The surface this binder covers is built mostly from helices, with a patch of leucine, valine and isoleucine side chains among charged arginines and glutamates. It belongs to an SDR family oxidoreductase from Streptomyces.

Target sequence: MGILDGKVVLITGTGGGMGRVAALIFAREGAKIVGVDIHADENTETAELVHEAGGEMTSIAPVDLTDADQVHQMADKAAAAYGGLDAVYNNAAMMRFGAMPDFSIEDWRATEAGELDIPFFVSKYTWPHLVQRGGGVIINVASEAGLIAGSTPPMIAHTAANAGVIGMTRQLALEGAPHKIRAVAISPGPVLTPASDRDLGNNQAMRDAVTSKVLLKRFAQPEEIVELAAFLASDRASFITGANYPVDGGASAW

The starting design is a minibinder of 66 residues: HKIYTDEEVLKELKKYLKKNGGKSKFSSVSDFAIWVEMLGYAKDKNGDPDYELTIKYVKKFKKYIK

A model of the two together, with the target as the first chain:
């Protein structure tokens, strides 16, 4: 029996990357997964991988999480899939980077929508279901960029949005406490996924620049973030709420 | 994008288990699936994860899982 045995967990962004890893690890720990993504085929692949591993997952896709009405409908379907929700893992994000003089209002709005609105909409529309369940946990993936500035690349909207996610998490914890809802943020450093590995290629100078502040001198693997998320979703984390956990190899410590 | 032979994947699998606690097996199918995809052993010609190849390797290397 795993640490999430019998829990129903909604995970956003399960079509690939860290979201697929989260679905596999949470299911390994005994959770029933409701996975949401904008890419339906890739999300079905994740569900089939979970089933091959002996787990349970329902795919709800495609869903555009920047559309509040779609999030509302998705949240109700997610709660119905296995008879309730115990945890919400806000992993999905979309952002834009650029230097201040060239960073457009459109890219600012897109990053606000893709990083700040998504966890708000998902939390808003899953909230009644967590209350009806008698409690639960919201886990928000923020970023080290919410704690320290970044120059590689410049990231003004990403930094602002992720500081906002950390602040939102404190407020969710405050308001959730009477309902036995915990809320916790995780702030990853640079994570190596198939997409980022392909984008970086053999460019060692860029790899070094991205990890230049990381004390451990490497990218995190997705499971290094997700293992903490699984613990935070479990009853073993019962006294943890309102906190932000950097998982950044020490980048924000100095 | 390097494409690995089944024999090359097996060699890397044994090397990984030895380096990570001297184990003879992955703890779960999930741990193996994550390992084989994230380290790029199950990818298509474009460098993207190849789900069908991941499933093939879960079945082929079952004695090293669990």
């Amino acid at each position: 029996m795993g640490i999430l045995d019998g829990k129903v967990v909604l995970i956003t962004g399960t079509g690939g990357g860290m979201g697929r890893v989260a679905a596999l690890i949470f299911a390994r720990e005994g959770a029933k997964i409701v996975g949401v993504d904008i890419h339906a085929d890739e999300n079905t692949e994740t569900a089939e991988l979970v089933h091959e591993a002996g787990g349970e997952m329902t795919s709800i896709a495609p869903v555009d999480l920047t559309d509040a009405d779609q999030v509302h409908q998705m949240a109700d379907k997610a709660a119905a899939a296995y008879g309730g929700l115990d945890a919400v893992y806000n992993n999905a994000a979309m952002m834009r980077f650029g230097a201040m003089p060239d960073f457009s209002i459109e890219d600012w709005r897109a990053t606000e929508a893709g990083e700040l609105d998504i966890p708000f909409f998902v939390s808003k529309y899953t909230w009644p279901h967590l209350v009806q369940r008698g409690g639960g946990v919201i886990i928000n993936v923020a970023s080290e960029a919410g704690l320290i500035a970044g120059s590689t690349p410049p990231m003004i909207a990403h930094t602002a949005a992720n500081a906002g996610v950390i602040g939102m998490t404190r407020q969710l914890a405050l308001e959730g406490a009477p309902h036995k809802i915990r809320a916790v943020a995780i702030s990853p450093g640079p994570v190596l996924t198939p997409a980022s590995d392909r984008d970086l290629g053999n460019n060692q100078a860029m790899r070094d620049a991205v990890t230049s502040k990381v004390l451990l001198k490497r990218f995190a693997q997705p499971e290094e973030i997700v293992e903490l998320a699984a613990f935070l979703a479990s009853d073993r984390a019962s006294f943890i709420t309102g906190a932000n956990y950097p998982v950044d190899g020490g980048a924000s410590a100095w | 994008h390097k494409i690995y032979t089944d024999e090359e994947v097996l060699k890397e699998l044994k090397k990984y288990l030895k380096k990570n606690g001297g184990k003879s097996k992955f703890s779960s199918v999930s741990d193996f699936a994550i390992w084989v995809e994230m380290l790029g052993y199950a990818k298509d010609k474009n460098g993207d994860p190849d789900y069908e190849l991941t499933i093939k390797y879960v079945k082929k290397f079952k004695k090293y899982i669990k």

All structures here are computed, and every verdict on binding is predicted from a modeled interface, not measured. Each variant makes one change to the parent, meaning the best design so far, and is compared with it.

What happens when the binder's third helix takes the change Tyr51 to Arg? Predicted binding is reduced. The tyrosine lies against target Glu45, Glu48 and Leu49 and forms a hydrogen bond with Glu48. Arginine might seem a natural partner for those glutamates, but the variant cannot be placed reliably on the target, so its contacts are unknown. Losing the ring's broad packing surface is a plausible cause. Tyr51 stays.

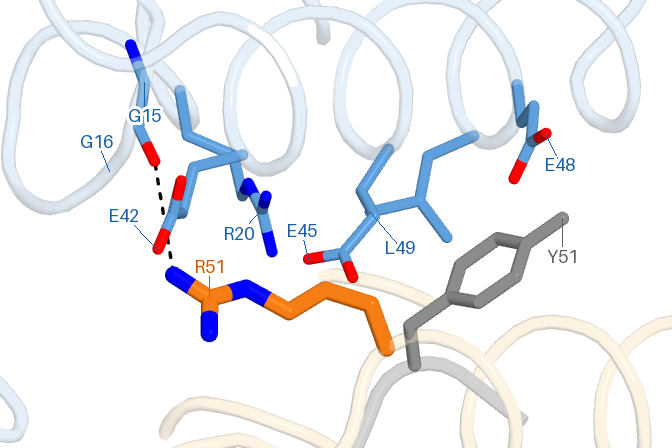
Binder Tyr51 (gray, the old side chain) to Arg (orange, the new one), with target residues in blue, including Glu45, Glu48 and Leu49. Each close-up shows one of several predicted models, with close polar atoms joined by dashes; some don't hold up in repeat predictions, and the text doesn't count them.

How does Lys59 to Tyr, farther along the same helix, compare with the parent? It is disfavored by the calculation. The lysine only grazes target Glu52, and the tyrosine variant has no dependable bound arrangement. Removing a positive charge near a glutamate may matter, though so faint a contact explains little. The parent keeps its lysine.

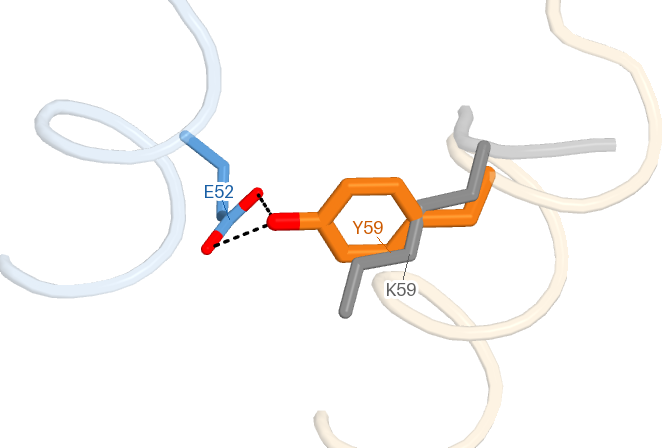
Binder Lys59 to Tyr, shown with target Glu52.

What is the effect of Val29 to Ile in the binder's second helix? The predicted effect is negative. Valine rests on target Ala53, and isoleucine adds a carbon to a similar branched shape. There may be no room for it, but the modeled complex is too uncertain to show a clash. Valine is retained.

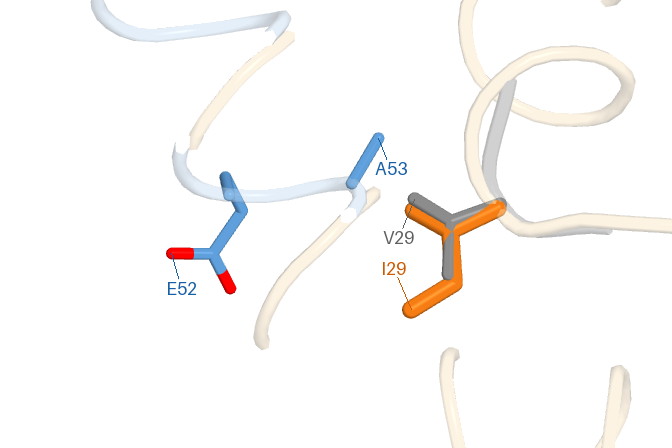
Binder Val29 to Ile, with target Glu52 and Ala53.

Back in the third helix, what follows from Ile55 to Ala? Predicted binding is reduced. Isoleucine reaches target Leu49 and Glu52, which the lone methyl group of alanine probably cannot do. That remains an inference, since the variant's position on the target is unresolved. The change is dropped.

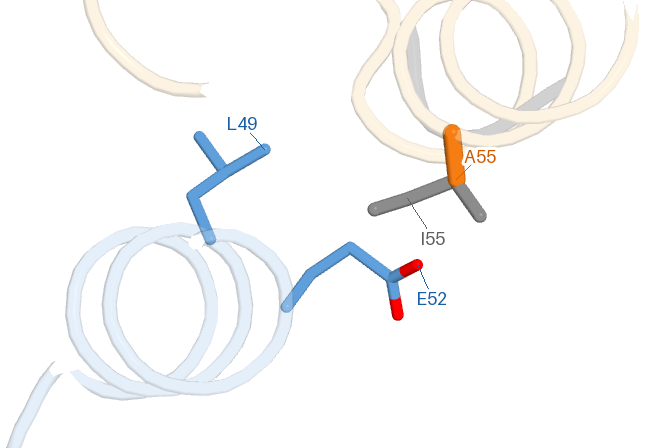
Binder Ile55 to Ala, with the variant superimposed on the parent's pose beside target Leu49 and Glu52.

How does the neighboring change, Thr54 to Trp, fare? The calculation disfavors it. The compact threonine sits against target Leu49, in a space that may not accept a bulky double ring. No trustworthy placement of the variant is available to confirm this, and the starting design remains the parent.

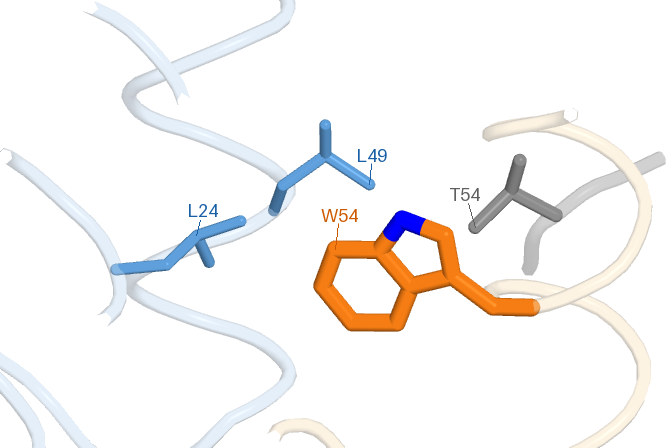
Binder Thr54 to Trp, with target Leu24 and Leu49.

What does Leu39 to Asn do in the second helix? Predicted binding is greatly improved. Leucine merely brushes target Gln221, and asparagine makes no lasting contact with the target. Elsewhere, binder Ile55 loses its packing against target Leu49. These contacts do not explain the gain, although a polar side chain may suit this peripheral position better than a greasy one. The Asn39 variant becomes the parent.

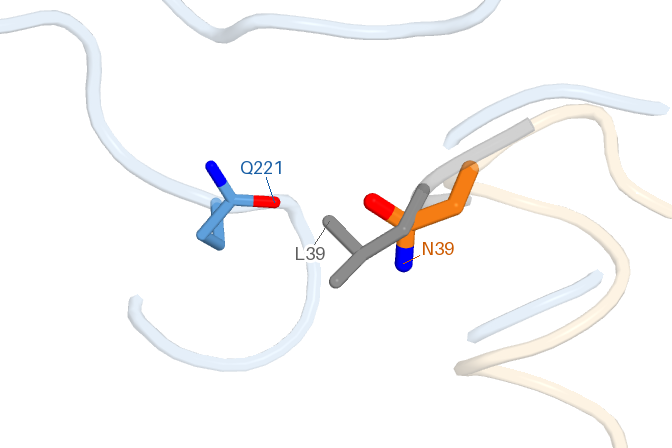
Binder Leu39 to Asn, shown with target Gln221.

With Asn39 in place, what comes of Ile55 to Val? The predicted effect is strongly negative. Both side chains touch target Glu52, and the other difference is that binder Asp31 no longer sits close to the like charge of target Glu227, which should hardly hurt. The shorter valine may fill the site less well, but the size of the loss is unexplained. Ile55 stays.

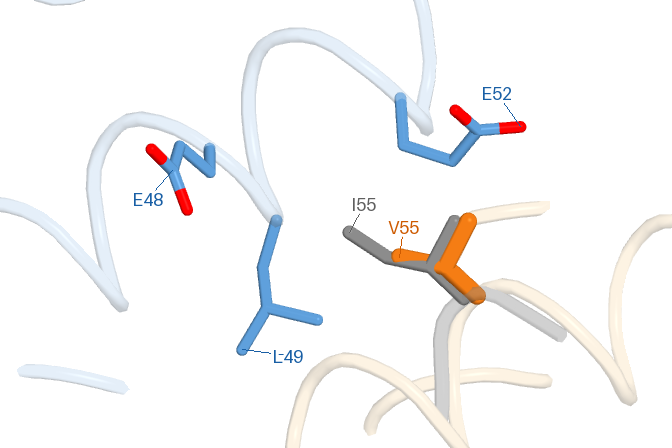
Binder Ile55 to Val, with target Glu48, Leu49 and Glu52.

How does the design respond to Ser30 to Ala in its second helix? This variant is disfavored by the calculation. Serine nestles against target Leu24 and Arg28, and it also forms a hydrogen bond to the backbone of Leu24. Alanine preserves the packing but has no hydroxyl for that bond, which is the likely cost in this parent. Serine is kept.

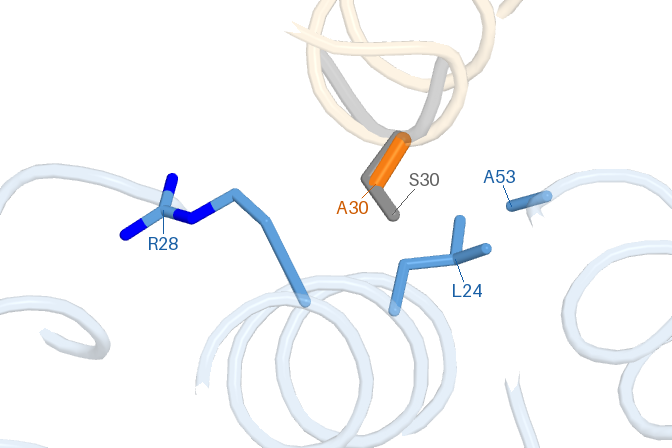
Binder Ser30 to Ala, with target Leu24, Arg28 and Ala53.

What about Lys43 to Leu, in the loop between the binder's second and third helices? The predicted effect is positive. Lysine has no settled partner on the target, whereas leucine lies against target Pro194, whose ring offers a nonpolar surface. In addition, the backbone of binder Gly47 gains a hydrogen bond to target Arg198, and binder Ile55 regains target Leu49. The leucine may anchor the loop and help seat the rest of the binder. Leu43 joins Asn39 in the parent.

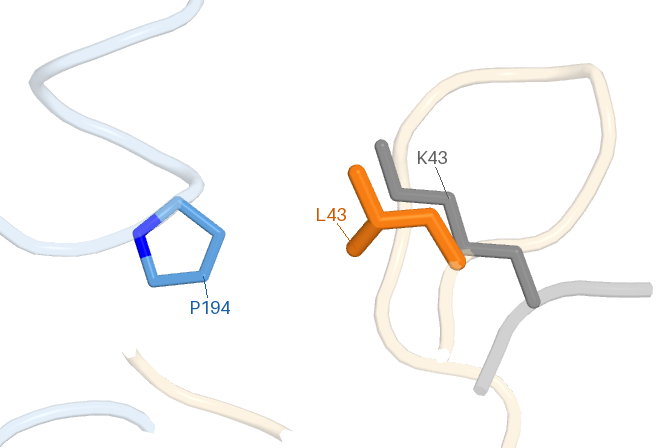
Binder Lys43 to Leu, shown with target Pro194.

Where does Ala33 to Ile, in the second helix, leave the design? Predicted binding is improved. Alanine scarcely reaches target Leu24, while isoleucine meets both Leu24 and Leu49 of the target. Binder Val58 also comes to rest on target Glu52. The larger hydrophobic side chain appears to fill space by the leucines that alanine leaves empty. Ile33 is carried forward.

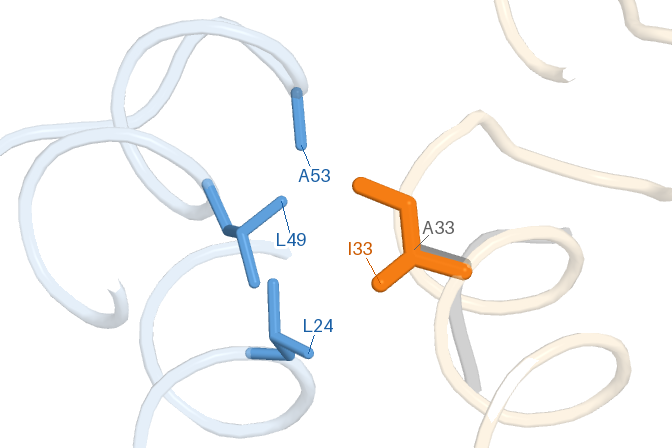
Binder Ala33 to Ile, with target Leu24, Leu49 and Ala53.

At the same position, what is the result of Ile33 to Leu? The calculation strongly disfavors it. Leucine still touches target Leu24 and Leu49, but the salt bridge between binder Asp48 and target Arg198 disappears, as does the close approach of binder Asp31 to target Glu227. The isomers differ in where they branch, so a different shape may shift the binder enough to disturb distant contacts. The parent keeps isoleucine.

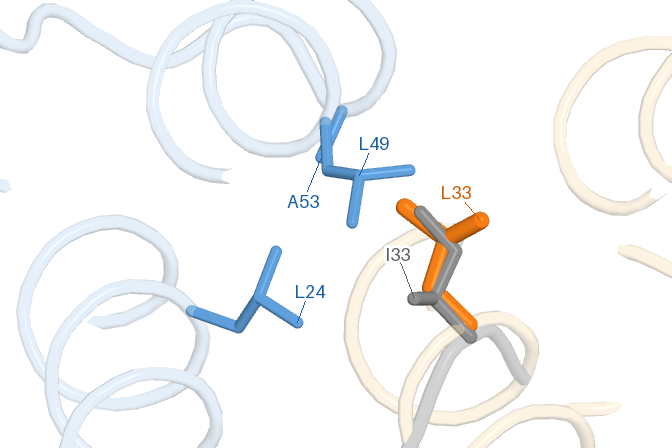
Binder Ile33 to Leu, with target Leu24, Leu49 and Ala53.

In the third helix, how does Tyr51 to Glu turn out? Predicted binding is sharply reduced. Glutamate still lies against target Glu45, Glu48 and Leu49, but the hydrogen bond to Glu48 gives way to a close pairing of negative charges. Repulsion probably contributes. Since arginine is also disfavored here, in the starting design, the site seems to prefer a neutral ring with a hydroxyl to either charge. Tyr51 remains.

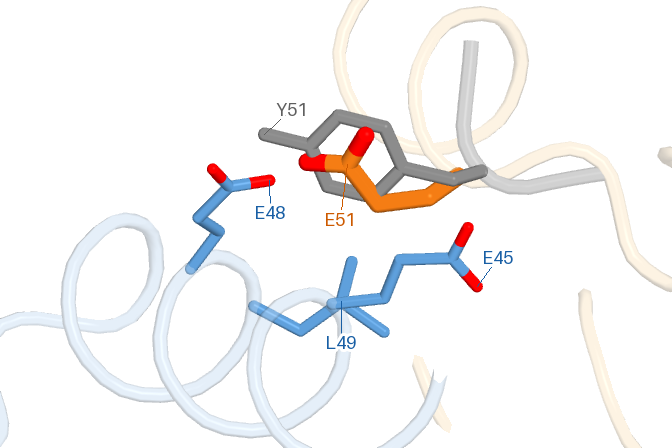
Binder Tyr51 to Glu, with target Glu45, Glu48 and Leu49.

What does Val58 to Glu bring, two turns along that helix? Its predicted effect is large and negative. Valine leans on target Glu52 without bringing a charge. Glutamate keeps the contact but sets one carboxylate near another, a likely source of repulsion. Binder Asp31 is no longer close to target Glu227, yet any relief there evidently fails to compensate. The change is not kept.

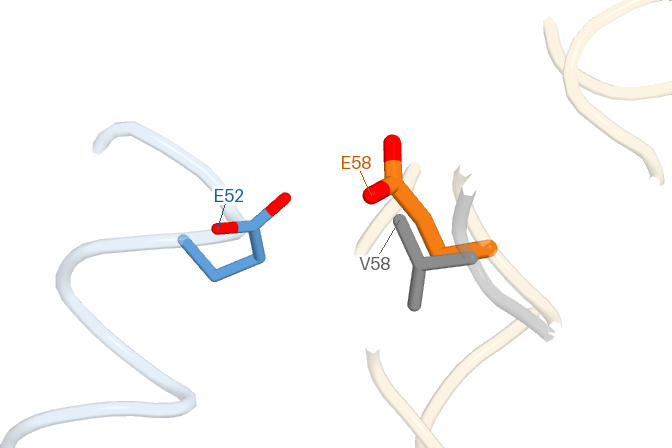
Binder Val58 to Glu, shown with target Glu52.

Now that the parent carries Ile33 and Leu43, what does Ser30 to Ala do? Predicted binding is essentially unchanged. As before, alanine stays against target Leu24 and Arg28 and gives up the hydrogen bond to the Leu24 backbone. The added packing elsewhere may make that bond less important, though the local contacts cannot settle this. An outcome in one parent need not hold in another. With nothing gained, Ser30 stays.

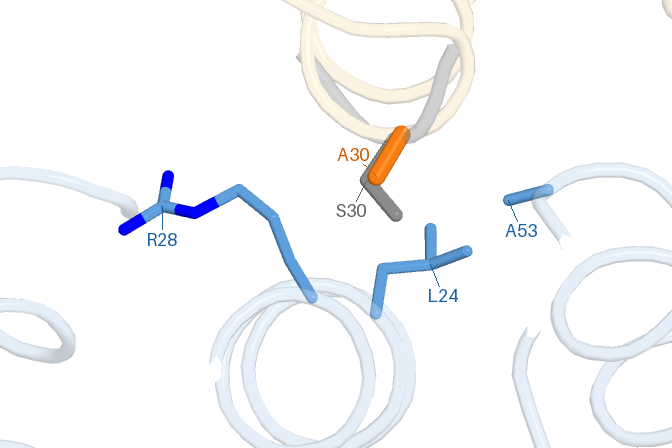
Binder Ser30 to Ala in the parent carrying Ile33 and Leu43, with target Leu24, Arg28 and Ala53.

How does Ile55 to Arg, in the third helix, compare? The predicted effect is about neutral. Isoleucine's packing against target Leu49 and Glu52 is replaced by a salt bridge to Glu52, apparently an even trade. Together with the alanine and valine variants, this suggests that the position needs enough length to engage the target well, whether by packing or by charge. The parent retains Ile55.

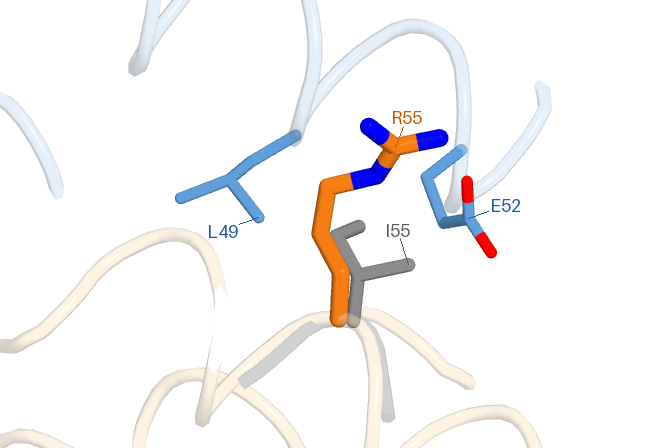
Binder Ile55 to Arg, with target Leu49 and Glu52.

The best design overall combines Ala33 to Ile, Leu39 to Asn and Lys43 to Leu. Its predicted binding is greatly improved over the start, and its interface is modeled with confidence.

Final sequence: HKIYTDEEVLKELKKYLKKNGGKSKFSSVSDFIIWVEMNGYALDKNGDPDYELTIKYVKKFKKYIK

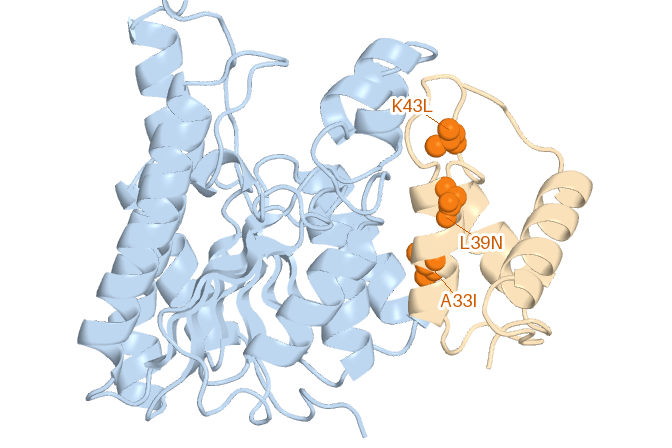
The whole final complex, with the target in pale blue, the binder in pale orange and the side chains that differ from the start as orange spheres.

Against this target, the predictions favor a binder whose second helix covers the hydrophobic patch with well-fitted nonpolar side chains. Binder Ile33 spans target Leu24 and Leu49, binder Ile34 covers target Val21, Leu24 and Ile25, and binder Met38 shares target Pro194 with the loop residue Leu43. Around this core, binder Asp31, Glu37 and Asp48 pair with target Arg28, Arg20 and Arg198, respectively, although no variant changes these acids, Ile34 or Met38. Polar asparagine is preferred to leucine at binder position 39, while the value of the Ser30 hydroxyl depends on the parent.

Along the binder's third helix, which faces the target's glutamates, the predictions favor tyrosine at 51, isoleucine or arginine at 55, and uncharged valine at 58. They disfavor acids at binder positions 51 and 58, arginine at 51, shorter side chains at 55 and leucine in place of isoleucine at 33. With less structural evidence for the cause, they also disfavor added bulk at 29 and 54 and tyrosine at 59.